Target, a DUF1428 domain-containing protein from Pseudomonadota: MSYIDGFLIAVSDENRQKFIDHANIIDRIFLELGATRIVEGWGDDVPAGKVTDFGKAVQAKPGETVCFSWIEWPDKATRDAAMAKMRTDPRMMAEPMPFDGQRMVFGGFEPVVDLTA

Starting design, a minibinder of 74 residues: NPNSKFTKEGFRNLLFVQAMFFGEVDEERSKKIYELGDKKLDSEKEFRDLVAKYLAEAESAEELLKKLEDYLNQ

The site on the target was rich in methionine. Helices supplied Met83, Met86, Met92 and Met93, along with Arg87, Thr88 and Gln102. A loop ran from Glu95 to Asp100, and Phe106 lay on a strand. The binder met this surface mainly with its first and third helices.

All structures and binding outcomes here were computational predictions, not measurements. Each round made one substitution in the reference, the best binder so far, which was initially the starting design.

## Round 1: position 48

Glutamine in place of Arg48, on the binder's third helix, was predicted to diminish binding. The arginine had lain against target Met93 and Pro96 and hydrogen-bonded to the backbone of Met93 and Ala94. The variant could not be placed reliably, but the shorter glutamine may have fallen short of that backbone.

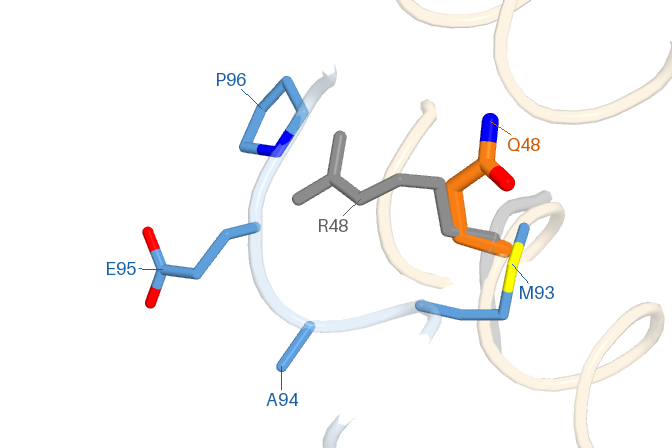
Glutamine (orange) in place of binder Arg48 (gray), with target Met93, Ala94, Glu95 and Pro96 (blue). Only one of the repeated predictions is pictured each time, with dashes for its possible hydrogen bonds; some don't hold up in repeat predictions, and the text doesn't count them.

## Round 2: position 22

With arginine in place of Phe22, on the first helix, predicted affinity was lower. The phenylalanine had rested against target Arg87. No dependable pose emerged, though replacing an aromatic ring with a positive charge beside another arginine plausibly introduced repulsion.

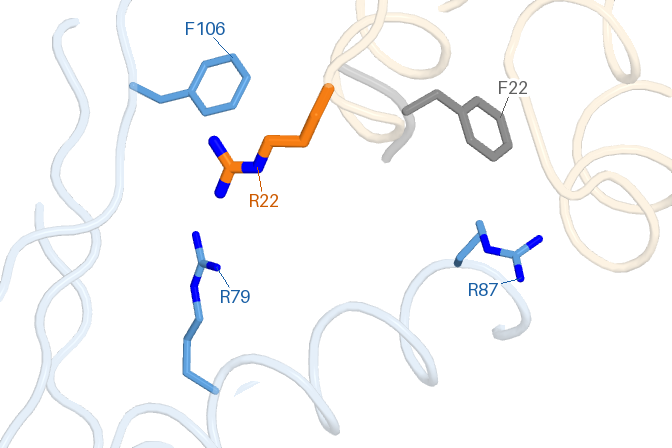
Arginine in place of Phe22, overlaid on the reference pose, with target Arg79, Arg87 and Phe106.

## Round 3: position 16

A binder with glutamate in place of Phe16 was predicted to bind more weakly. This first-helix ring had nestled among target Met92, Met97, Gly101 and Met104. The variant's position was uncertain, but such nonpolar surroundings would offer a carboxylate little compensation for shedding water.

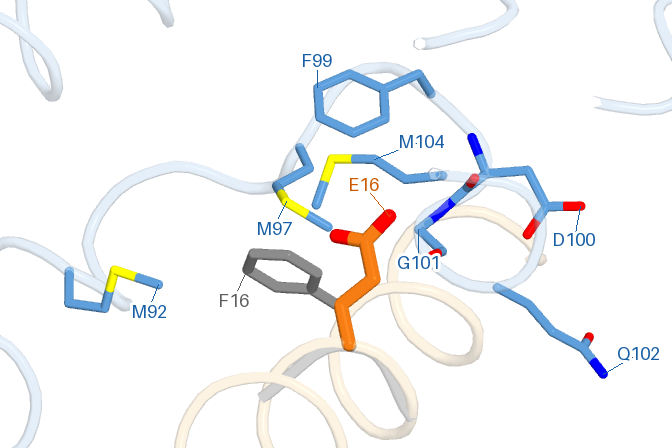
Glutamate in place of Phe16, overlaid on the reference pose, with target residues including Met92, Met97, Gly101 and Met104.

## Round 4: position 55

Glutamate in place of Leu55, on the third helix, lowered predicted affinity. The leucine had packed against target Arg87 while also making a backbone hydrogen bond to it. A salt bridge might have seemed possible, yet the model settled on no trustworthy arrangement. Nonpolar contact with the arginine probably mattered more here than charge pairing.

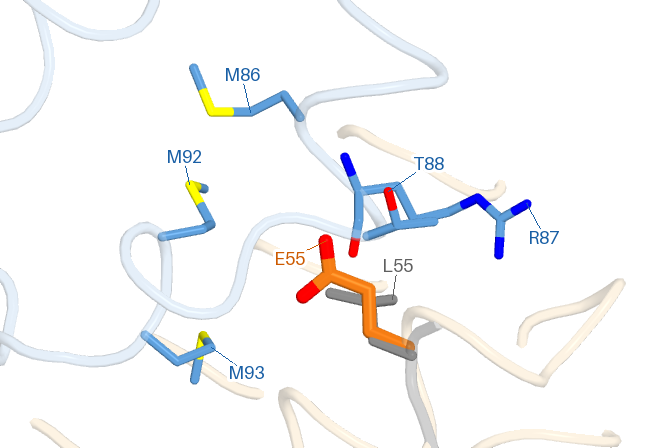
Glutamate in place of Leu55, overlaid on the reference pose, with target Met86, Arg87, Thr88, Met92 and Met93.

## Round 5: position 21

Putting glutamine in place of Phe21 was predicted to diminish binding. From the first helix, the ring had touched target Met86, Arg87 and Met92. The new contacts could not be established, but a small polar amide was probably a poor replacement for a broad hydrophobic face between methionines.

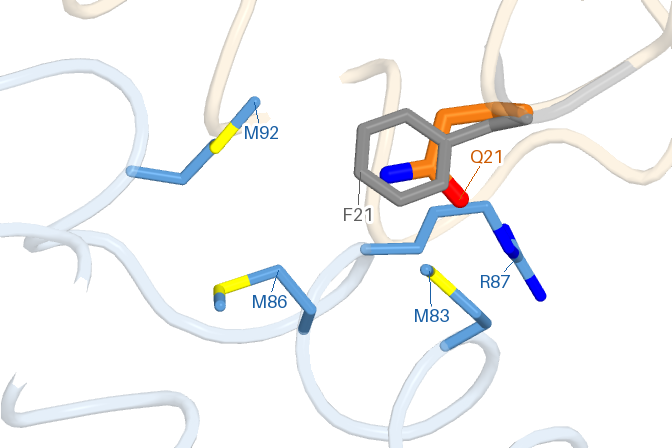
Glutamine in place of Phe21, overlaid on the reference pose, with target Met83, Met86, Arg87 and Met92.

## Round 6: position 12

Glutamine in place of Arg12, on the first helix, left predicted affinity about the same. The arginine had formed a salt bridge with target Asp100, whereas glutamine merely lay against that residue. The ion pair apparently brought little net benefit, as is common near solvent. The starting design remained the reference.

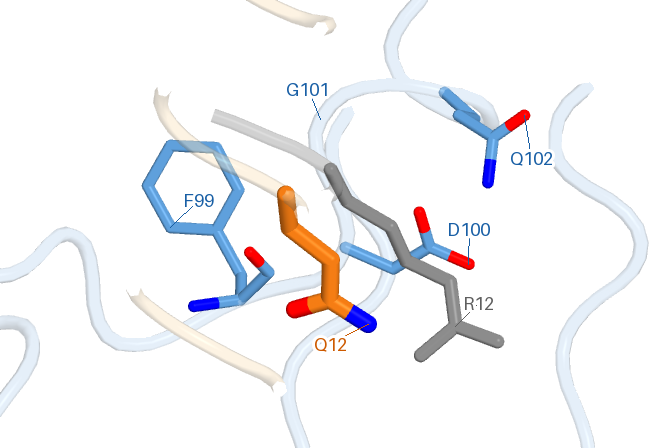
Glutamine in place of Arg12, with target Phe99, Asp100, Gly101 and Gln102.

## Round 7: position 19

Predicted binding was essentially unchanged with serine in place of Ala19. The alanine, also on the first helix, had touched target Phe106, while serine made no consistent contact with the target. That small contact seemed dispensable, but serine offered no advantage and was not kept.

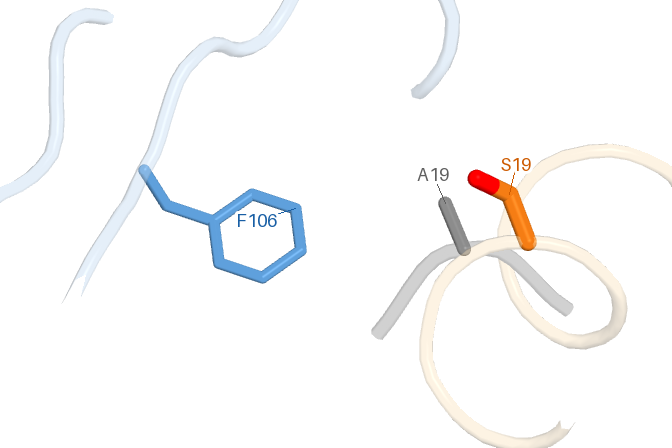
Serine in place of Ala19, with target Phe106.

## Round 8: position 16

With isoleucine in place of Phe16, the binder was predicted to bind more weakly. As with glutamate, no reliable pose was found. Isoleucine preserved hydrophobicity, so the space among target Met92, Met97 and Met104 probably also called for the ring's size and flat shape.

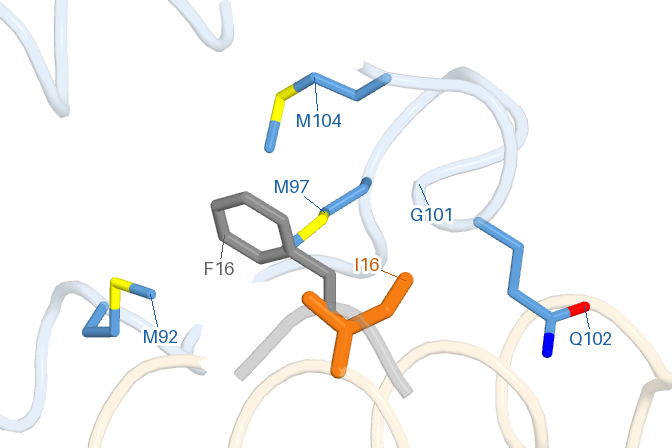
Isoleucine in place of Phe16, with target Met92, Met97, Gly101, Gln102 and Met104.

## Round 9: position 13

Glutamine in place of Asn13, on the first helix, was predicted to boost binding. Asparagine had touched only target Met97. Glutamine kept that contact, reached Met93 and hydrogen-bonded to the backbone of Glu95, suggesting that its extra methylene brought the amide within range of the loop.

Elsewhere, binder Arg48 gained contact with target Glu95, and binder Arg12 now lay near the like charge of target Lys61. This variant became the reference.

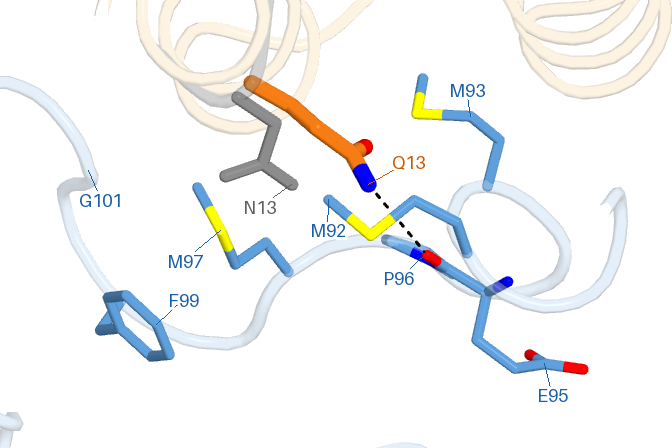
Glutamine in place of Asn13, with target residues including Met93, Glu95, Pro96 and Met97.

## Round 10: position 55

Methionine in place of Leu55 made no appreciable difference to predicted affinity. Both the packing against target Arg87 and the backbone hydrogen bond persisted. Unlike glutamate, another nonpolar side chain of similar size could apparently do the same job. Leucine was retained.

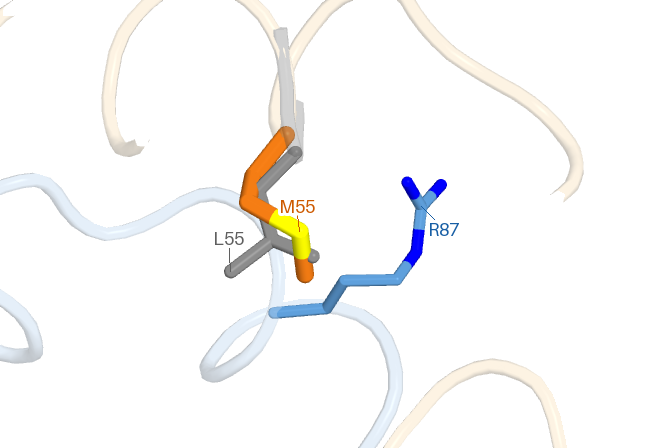
Methionine in place of Leu55, with target Arg87.

## Round 11: position 15

The binder was predicted to bind more tightly with tyrosine in place of Leu15. Both residues packed against target Gln102 from the first helix, so the contacts alone did not explain the gain. A flat ring may have covered the glutamine more effectively. Tyr15 joined Gln13 in the new reference.

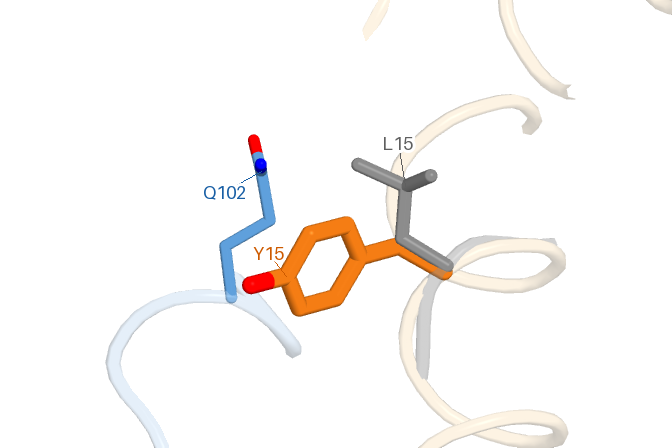
Tyrosine in place of Leu15, with target Gln102.

## Round 12: position 48

Glutamine in place of Arg48, now tried in the updated reference, gave a much lower predicted affinity. Arginine had packed against target Met93, Glu95 and Pro96 and hydrogen-bonded to the backbone of Met93 and Ala94. Glutamine held no lasting contact.

Binder Gln13 also lost its hydrogen bond to target Glu95 and its packing on Met97, while binder Arg12 parted from target Gln102. Arg48 thus appeared to steady neighboring interactions as well as its own.

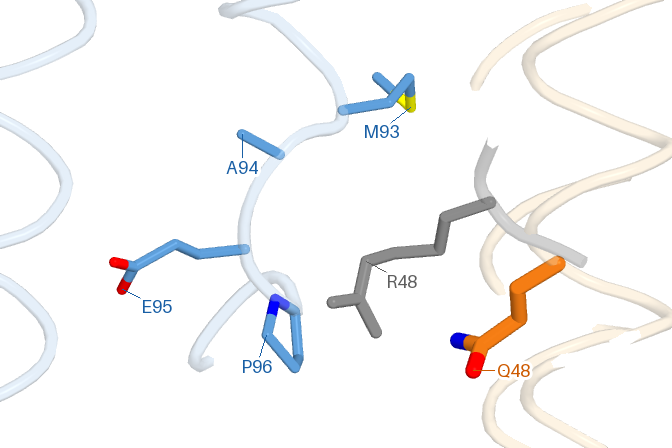
Glutamine in place of Arg48, with target Met93, Ala94, Glu95 and Pro96.

## Round 13: position 12

Serine in place of Arg12 raised predicted affinity. The salt bridge to target Asp100, the contact with Gln102 and the close approach to Lys61 disappeared. Serine instead lay against Asp100 and Gly101 and hydrogen-bonded to the backbone of Phe99 and Gly101. In addition, binder Phe11 met target Gln102, binder Phe16 met target Phe106, and binder Gln13 hydrogen-bonded to the backbone of target Met97.

Glutamine had also removed the charge without benefit, albeit in an earlier reference. The gain therefore probably owed more to a small hydroxyl-bearing residue fitting close to the loop. Ser12 was carried into the reference.

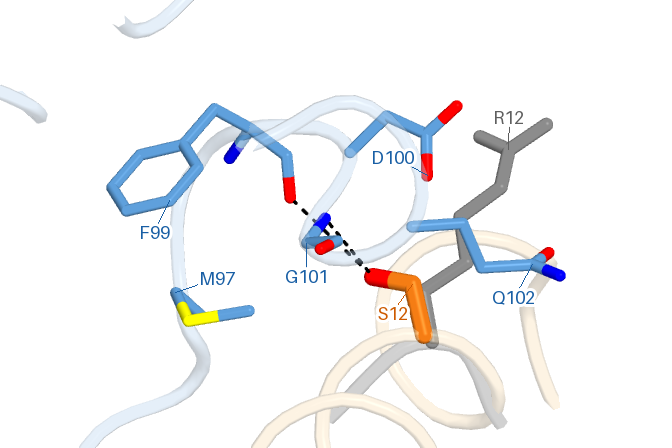
Serine in place of Arg12, with target Met97, Phe99, Asp100, Gly101 and Gln102.

## Round 14: position 55

Phenylalanine in place of Leu55 was predicted to diminish binding sharply. It preserved the interactions with target Arg87 and added contact with Met92, while binder Val17 touched target Met93. However, binder Gln13 lost its hydrogen bond to target Met97. These changes did not readily explain so large a drop. Since methionine had been tolerated, the rigid, bulkier ring may have disturbed the fit.

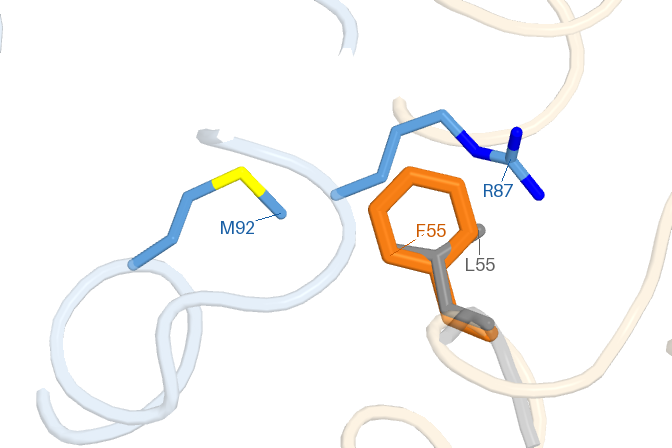
Phenylalanine in place of Leu55, with target Arg87 and Met92.

## Round 15: position 48

With methionine in place of Arg48, the binder was predicted to bind far more weakly. Methionine touched only target Pro96 and could not supply arginine's hydrogen bonds. Binder Ser12 lost its packing on target Asp100 and Gly101, and binder Gln13 its hydrogen bond to target Met97. New contacts of binder Val17 and Phe21, with target Met93 and Met83 respectively, evidently did not compensate.

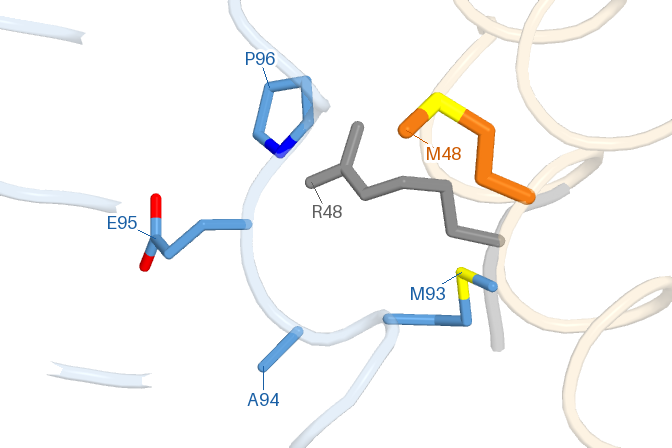
Methionine in place of Arg48, with target Met93, Ala94, Glu95 and Pro96.

## Round 16: position 48

Predicted affinity fell steeply with lysine in place of Arg48. Lysine only grazed target Pro96, and the backbone hydrogen bonds were gone. Binder Ser12, Gln13 and Phe16 also lost interactions with target Gly101, Met97 and Phe106, respectively. Positive charge alone seemed insufficient, which pointed to the reach and multiple hydrogen-bond donors of arginine's guanidinium group.

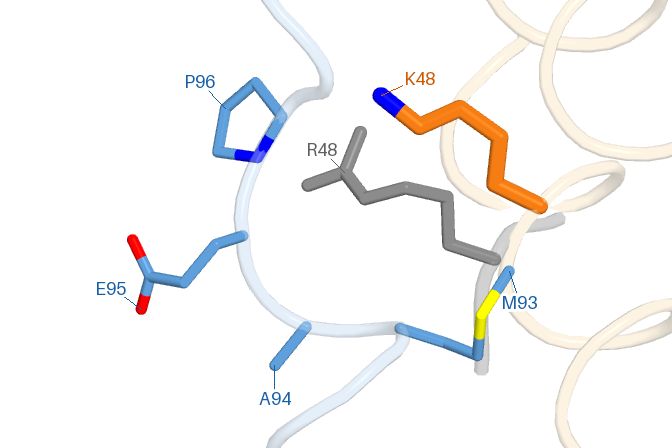
Lysine in place of Arg48, with target Met93, Ala94, Glu95 and Pro96.

## Round 17: position 48

Phenylalanine in place of Arg48 was predicted to diminish binding. The ring packed on target Met93, as binder Val17 now did, but made no hydrogen bonds, and binder Gln13 lost its bond to target Glu95. The loss was smaller than with methionine or lysine, perhaps because a flat ring recovered some of arginine's packing. The reference kept Arg48.

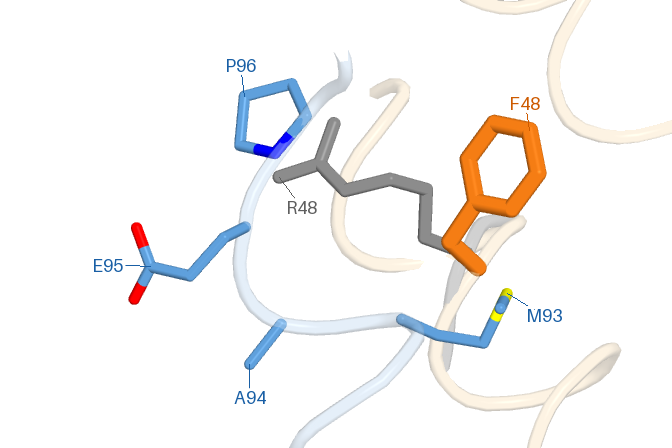
Phenylalanine in place of Arg48, with target Met93, Ala94, Glu95 and Pro96.

## The resulting design

The best design was the reference from round 13, with serine in place of Arg12, glutamine in place of Asn13 and tyrosine in place of Leu15. Its interface was modelled with confidence, and it was predicted to bind far more tightly than the starting design.

Final sequence: NPNSKFTKEGFSQLYFVQAMFFGEVDEERSKKIYELGDKKLDSEKEFRDLVAKYLAEAESAEELLKKLEDYLNQ

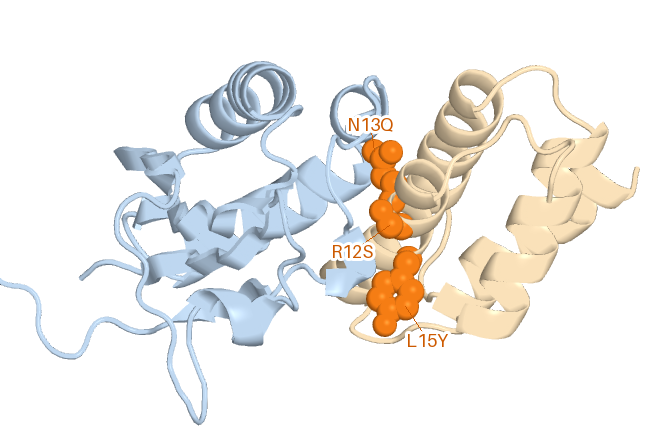
The whole final complex, with the target in pale blue, the binder in pale orange and the side chains that differ from the start as orange spheres.

## What the target asked of a binder

The predictions favored an aromatic core on the binder's first helix: Phe16 against target Met97, Met104 and Phe106, Phe21 against Met86, Arg87 and Met92, and Phe22 against Arg87. Tyrosine was preferred to leucine at binder position 15, beside target Gln102. On the third helix, position 55 suited a medium-sized nonpolar residue, leucine or methionine, against target Arg87.

Around this core, the predictions favored side chains able to hydrogen-bond to the target's backbone between Met93 and Gly101. These were a small serine at binder position 12, a longer glutamine at 13 and arginine at 48, where every replacement tried lowered predicted affinity. The salt bridge to target Asp100 and the contact from binder Ala19 appeared expendable.

The changes to avoid, by the same predictions, were polar or charged residues in the aromatic core, isoleucine at position 16, glutamate or phenylalanine at 55, and the loss of Arg48, even to lysine.